A glutamate on a helical face of the target, a GntR family transcriptional regulator from Alphaproteobacteria, lay at the center of a designed nanobody's binding site. It offered a polar anchor amid alanine, leucine and isoleucine side chains.

Target sequence: MADEIEGPQGQGAYRRLLEDIRSGALAPGARLRETDLAERLGISRTPVREAIRQLEADGLVVHLPRQGATIRSLDHAEVVELYEMRIVLEGTAARLAARAASDIELAELAALNTELGQAPAGPQARELNRVFHRTLIEAARNRFLIKAMSALQKTLLILGPTTLSDPGRAQTAVGEHAAVLAALQARDGLAAEIAMRAHVEAALSARIRGMRGRELPMEDGV

Starting nanobody sequence: QVQLQESGGGLVQAGGSLRLSCAASGNTSNILIMGWYRQAPGKEREFVASILLSGYAKYADSVKGRFTISRDNAKNTVYLQMNSLKPEDTAVYYCAVEVVVNGEVRPTPDYWGQGTQVTVSS

Structure prediction before any mutation:
């Protein structure tokens, strides 16, 4: 309601549109029409325009000829490049967390992974995975690493449907998290880094397979 | 040792709302999971909702969409907002916590409150 808007209306509109992107209500490639969004959000067009400009500055929106403001869609090369940075940053986060994480933070990660193993595939598994990674990154206790990951997190929102909709991938991810956890519990930074890099590499592989699955196969049995 | 104090129970008509609170005191630094359970007369205690330190919440199917759990980690306090109450929600509601001991958490709560009565009339 009104108490969800604590700053200028543009900041409130931005947060709501970002949540729409996170939830999938605004999919990659979707056109952002100011009048439609203003009507849906119950506000004037000015704060919507400001929010779209902020999303554009974040790299989540692009202007396409004849289509106007559109949710950005990453190509195959961009996804690979994004994951290359994820491998470095999240691997380093795991190495630092092996030393810096408190015992209760390690117990939290273990609890989140147990819940992930019990959750149905799809949106619930996606949310548990996101919380697991966020908790681990914060436990690294490096403010510059956290900031760098935050900059990438927005781009992760526009990758399309979660790979954790596949029950096989969701269960494999639980095992990969368990390997990271075992290394963190042993306070072995190098092992934690290796395990996390392997996990993010597996996540990239699942993402690439999902992208090929959304593309039509060659007709006539290829 | 952790001590738990519930409040907010009472009598309410069907369709109404109540908000339960539970404050933890004592040695609270190891509290990982805070939650709510309930026990109707003649029935076994059953899970209602729990919330992890991170804020991730889990609910029994019977209360999803009607109840919302939240916690304030600075105050070591957990809340249960109960909306659209039904007569079958009538029970004693217990606050419970699970703590980390030697790096592990048991599958059942370690500490329990005394309970607060919630009665929903038709």

Nothing was measured in a laboratory; every structure and every effect came from computational prediction. Residues were numbered sequentially along each chain, not by an antibody convention.

The glutamate, Glu108, formed hydrogen bonds with Leu53 and Ser54 of the nanobody's second binding loop, CDR2. In the same loop, Leu52 lay against target Glu108, Ala111 and Leu112, Tyr56 covered target Leu112 and Leu128, and Lys58 made a salt bridge with target Glu115. Leu32 of CDR1 and Val100 of CDR3 met target Ala107. Each variant was made from, and compared with, the best design so far, called the reference.

## Variant 1: Y56L

Y56L, in CDR2, was predicted to destabilize the complex severely. Tyr56 had rested on target Leu112 and Leu128 while hydrogen bonding to Gln124. Leucine kept the hydrophobic character but lacked the ring's shape and its hydroxyl group. The variant could not be placed reliably on the target, so the cause remained uncertain, and Tyr56 was kept.

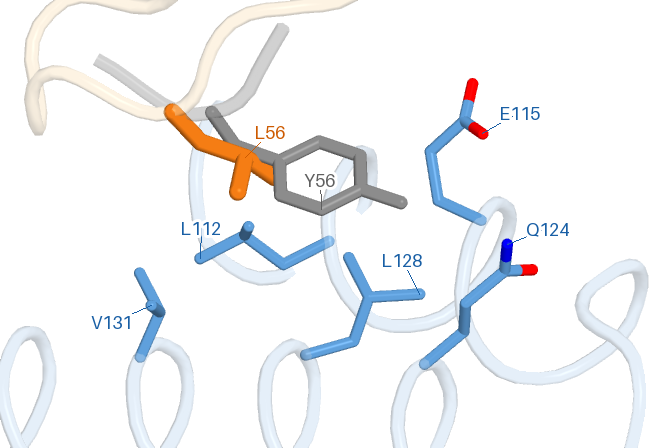
Y56L, with the old side chain in gray, the new one in orange, and target residues including Leu112, Gln124 and Leu128 in blue. The close-ups each come from a single predicted structure, whose polar contacts are dashed; the description keeps to bonds found in a majority of the models.

## Variant 2: L32F

With L32F in CDR1, predicted binding was weaker. Phenylalanine touched target Ala107 and Glu108, as leucine had, but nanobody Val100 shifted from target Ala107 to Ile104. The larger ring may have crowded its neighbors without reaching any new target residue. Leucine was retained.

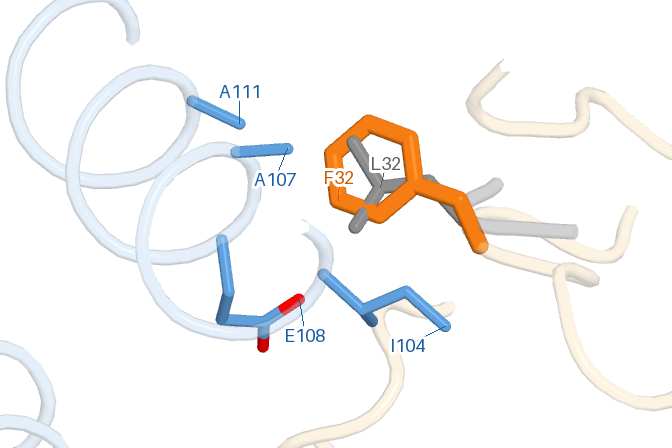
L32F beside target Ile104, Ala107, Glu108 and Ala111.

## Variant 3: I31W

The CDR1 mutation I31W was computed to be unfavorable and was dropped. Isoleucine had only grazed target Ile104, and tryptophan, despite its size, did no more. Nanobody Val100 gained a contact with that same target residue, so the contacts did not explain the decline.

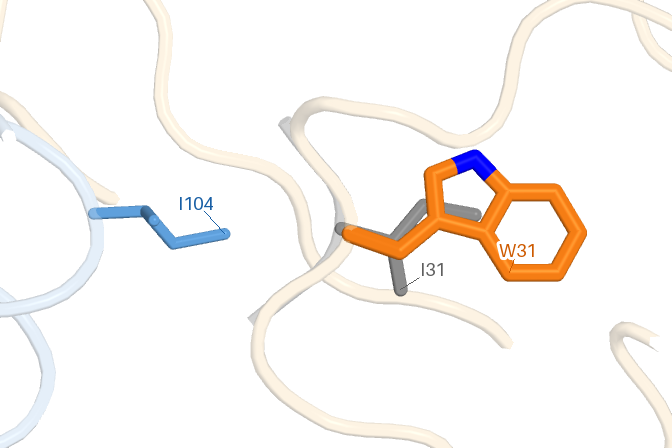
I31W near target Ile104.

## Variant 4: L32Y

L32Y made predicted binding much weaker. Leucine had fitted against target Ala107 and Glu108, whereas tyrosine gave no dependable model of the complex. Together with L32F, this suggested that the space suited an aliphatic side chain better than an aromatic one, with tyrosine's hydroxyl perhaps adding a cost of burial. The reference was unchanged.

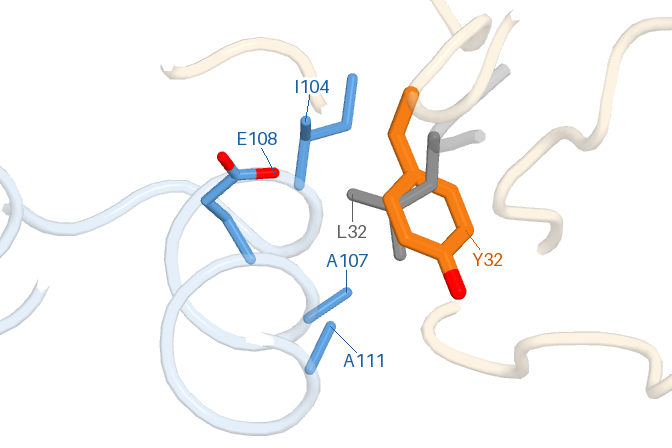
L32Y with target Ile104, Ala107, Glu108 and Ala111.

## Variant 5: S29T, S54T and Y56V

Together, S29T, S54T and Y56V were predicted to destabilize the complex. In CDR1, Thr29 remained as marginal to target Ile104 as serine had been. Thr54 preserved the hydrogen bonds to target Glu108 and reached Val131, while Val56 still touched target Leu112 and Leu128 but could not bond to Gln124. Nanobody Val100 and Val105 gained contacts with target Ile104 and Ala107, respectively. The smaller side chain at position 56 may have outweighed these gains, although it was not tested alone. None of the mutations was kept.

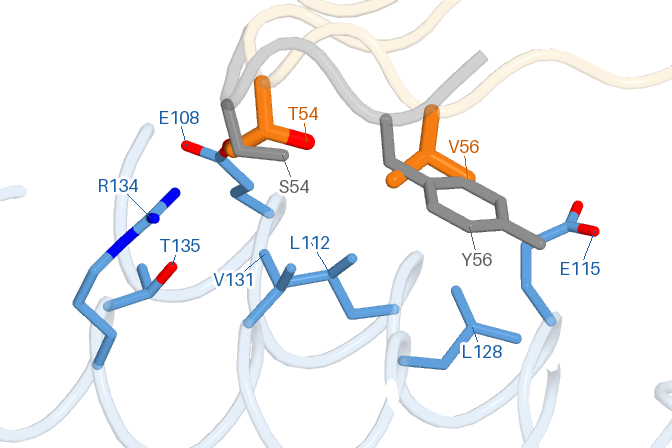
S54T and Y56V among target residues including Glu108, Leu112, Leu128 and Val131.

## Variant 6: S54H, Y56I and K58V

The combination of S54H, Y56I and K58V was computed to be highly unfavorable and was discarded. The original CDR2 side chains had made polar interactions with target Glu108, Gln124 and Glu115, respectively. Isoleucine could not replace the hydrogen bond, nor valine the salt bridge, and histidine was much bulkier than serine. With the binding geometry unresolved, no single mutation could be blamed.

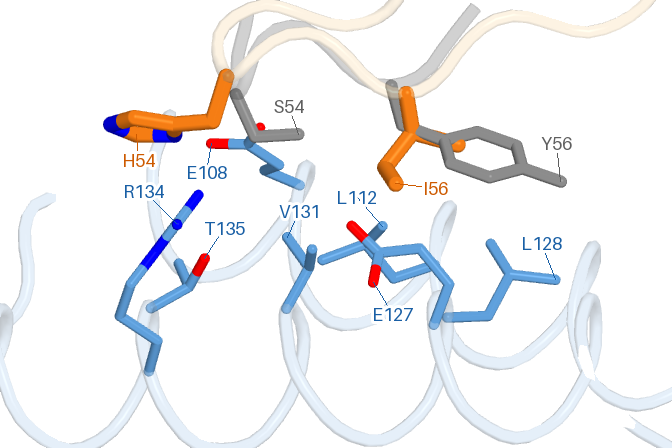
S54H and Y56I near target Glu108, Leu112, Leu128 and Val131.

## Variant 7: S54T

S54T alone left predicted binding essentially unchanged. Threonine, which shares serine's hydroxyl, maintained the hydrogen bonds to target Glu108, and its added contact with Val131 brought no evident benefit. This hinted that the decline in variant 5 involved the other mutations. Ser54 stayed in the reference.

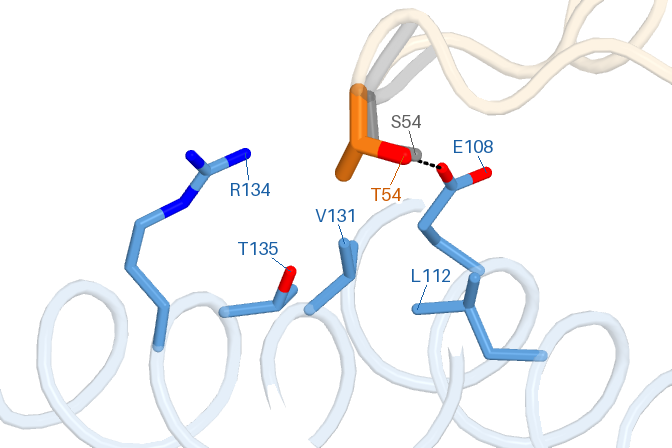
S54T with target Glu108, Val131 and their neighbors.

## Variant 8: L53T and Y56R

Predicted binding was far weaker after L53T and Y56R, and neither was retained. Leu53 had lain against target Ile104 and made a backbone hydrogen bond with Glu108, while Tyr56 had covered target Leu112 and Leu128. Placing polar or charged groups against these hydrophobic surfaces was plausibly costly, but the modelled arrangement was too uncertain to show new contacts.

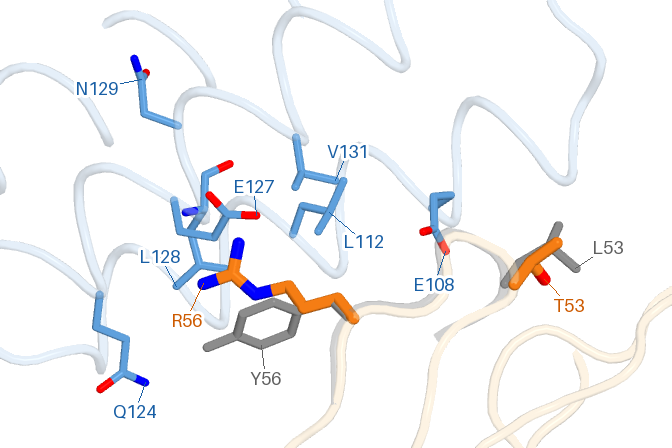
L53T and Y56R, laid onto the earlier design's pose, with target residues including Glu108, Leu112 and Leu128.

## Variant 9: N30M, Y56L and V105M

N30M, Y56L and V105M were jointly predicted to destabilize the complex greatly. Asn30 in CDR1 and Val105 in CDR3 had merely brushed target Ile104 and Ala107, respectively, and the variant had no well-defined binding mode. Because Y56L alone had behaved similarly, it was the likeliest cause, and the methionines did not rescue it. The starting design remained the reference.

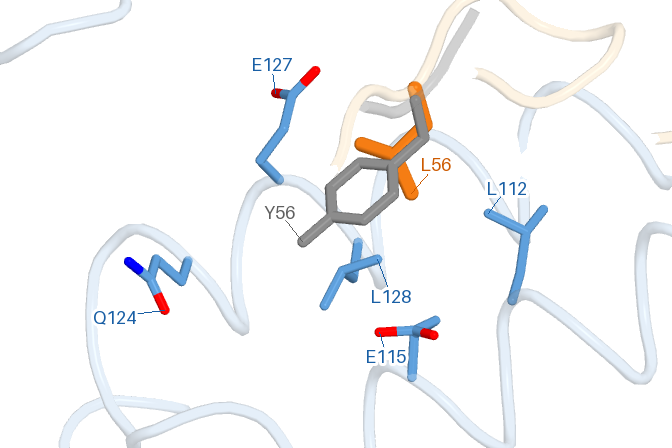
Y56L facing target Leu112, Gln124, Leu128 and nearby residues.

## Variant 10: S54N and K58R

The CDR2 pair S54N and K58R was computed to be unfavorable. Asn54 kept the hydrogen bonds to target Glu108 and added one to Thr135, and Arg58 preserved the salt bridge with target Glu115. Nanobody Leu52, however, lost contact with target Ala111. The larger side chains may have unseated the loop enough to outweigh the extra hydrogen bond. Both were set aside.

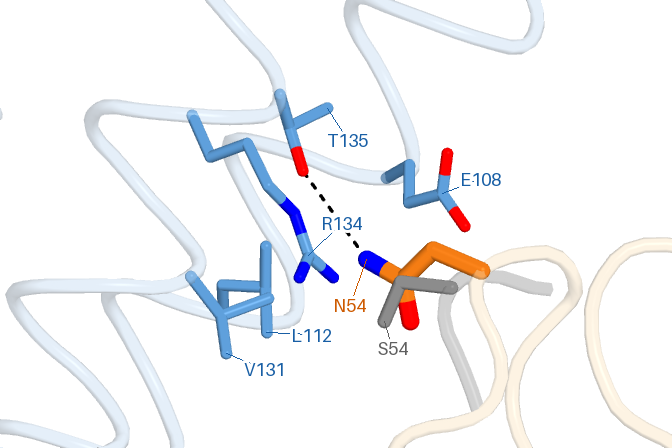
S54N near target Glu108, Val131, Arg134 and Thr135.

## Variant 11: V100I

V100I, in CDR3, was predicted to stabilize the complex. Valine had touched target Ala107, whereas isoleucine settled against Asp103 and Ile104. One additional carbon apparently let the side chain fit this stretch of helix better while remaining branched and hydrophobic. This variant became the reference.

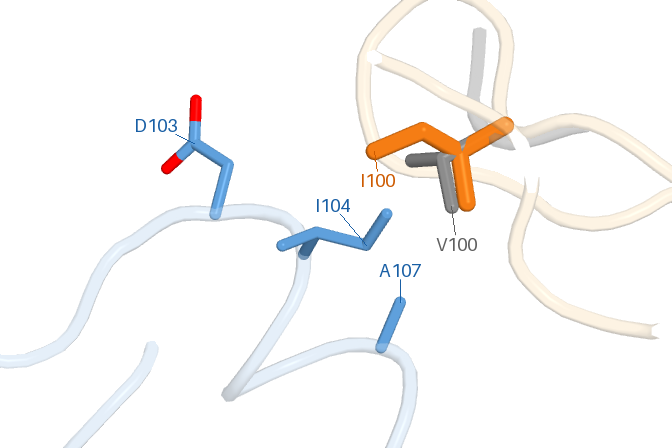
V100I beside target Asp103, Ile104 and Ala107.

## Variant 12: L53R and E104K

Adding L53R and E104K made predicted binding stronger. Arg53 preserved leucine's contact with target Ile104, presumably through its aliphatic stem, as well as the backbone hydrogen bond with Glu108. Nanobody position 104, in CDR3, made no persistent contact as either glutamate or lysine. The contacts therefore did not explain the gain, although a more positive nanobody may have complemented this acidic face of the target. Both mutations were carried forward.

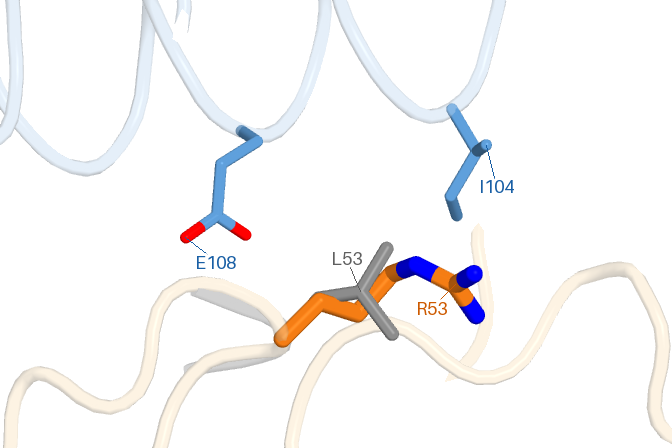
L53R with target Ile104 and Glu108.

## Variant 13: Y56I, E98N and G103W

Y56I, E98N and G103W were computed to be favorable as a set. Ile56 gave up tyrosine's hydrogen bond to target Gln124 and its contact with Glu115, but held Leu112 and Leu128 and reached Val131. Nanobody Ser54 lost a backbone hydrogen bond that it had made with target Arg134 in the reference.

In CDR3, position 98 had no lasting contact before or after, while Trp103 lay against target Leu106 and Gln185, which glycine had not engaged. Broader packing probably compensated for the lost hydrogen bonds, although no mutation could be credited individually. All three entered the reference.

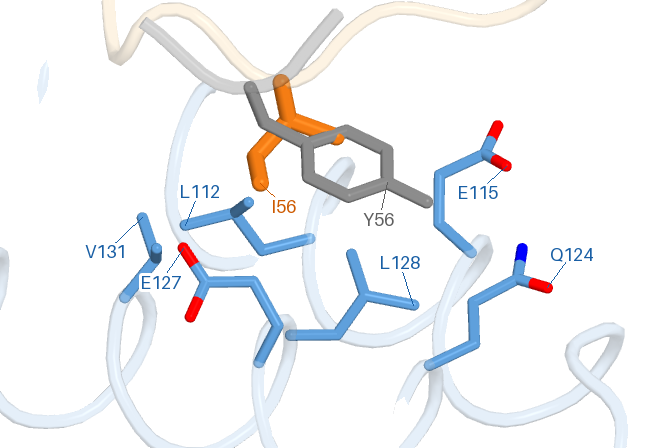
Y56I among target residues including Leu112, Gln124, Leu128 and Val131.

## Variant 14: S29F, I56Y and W103G

S29F, combined with the reversions I56Y and W103G, weakened predicted binding. Phe29, like serine, only skimmed target Ile104. Tyr56 recovered the hydrogen bond to target Gln124 but left Val131, and Gly103 surrendered the contacts with target Leu106 and Gln185. Nanobody Ser54 regained its bond to target Arg134, and nanobody Ile100 added a contact with target Ala107. The result supported the value of Ile56 and Trp103 as a pair, without separating them or excluding a cost from Phe29. The variant was not adopted.

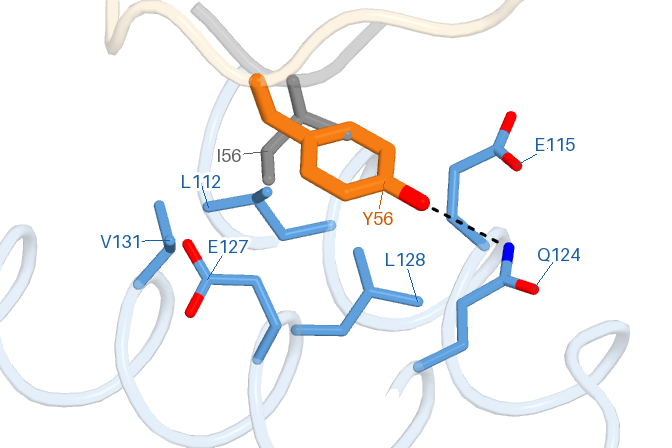
I56Y near target Leu112, Gln124, Leu128 and Val131.

## The resulting design

Variant 13 was the best design overall, carrying L53R, Y56I, E98N, V100I, G103W and E104K. Its predicted binding was far stronger than that of the starting nanobody, and its interface was modelled with confidence.

Final nanobody sequence: QVQLQESGGGLVQAGGSLRLSCAASGNTSNILIMGWYRQAPGKEREFVASILRSGIAKYADSVKGRFTISRDNAKNTVYLQMNSLKPEDTAVYYCAVNVIVNWKVRPTPDYWGQGTQVTVSS

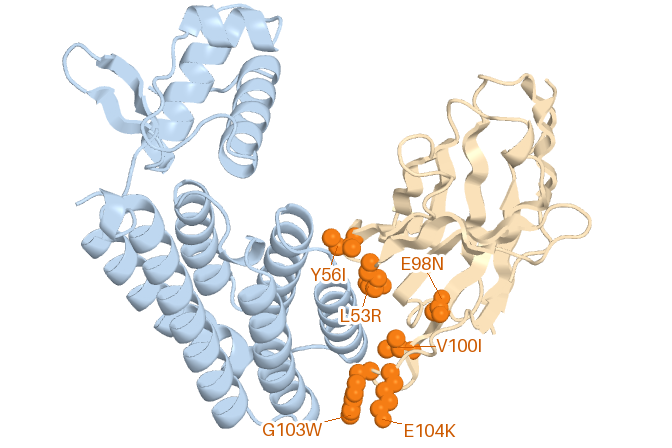
The final complex, with the target in pale blue, the nanobody in pale orange, and side chains that differ from the start as orange spheres.

The predictions favored a binder that surrounded polar anchors with hydrophobic packing. A small hydroxyl side chain at nanobody position 54, serine or threonine, suited target Glu108, and Lys58 paired with target Glu115. Nanobody Leu32 and Leu52 covered the helix around these anchors, and a long side chain at position 53 lay against target Ile104. In CDR3, the favored design set Ile100 against target Asp103 and Ile104, and Trp103 against target Leu106 and Gln185. Added positive charge at nanobody positions 53 and 104 was favorable in combination.

Nanobody position 56 required more than hydrophobicity to suit target Leu112 and Leu128: tyrosine served, as did isoleucine in the final combination, but leucine was strongly disfavored. The predictions also argued against aromatic rings at position 32, tryptophan at the peripheral position 31, and replacing the polar anchors at positions 54 and 58 together.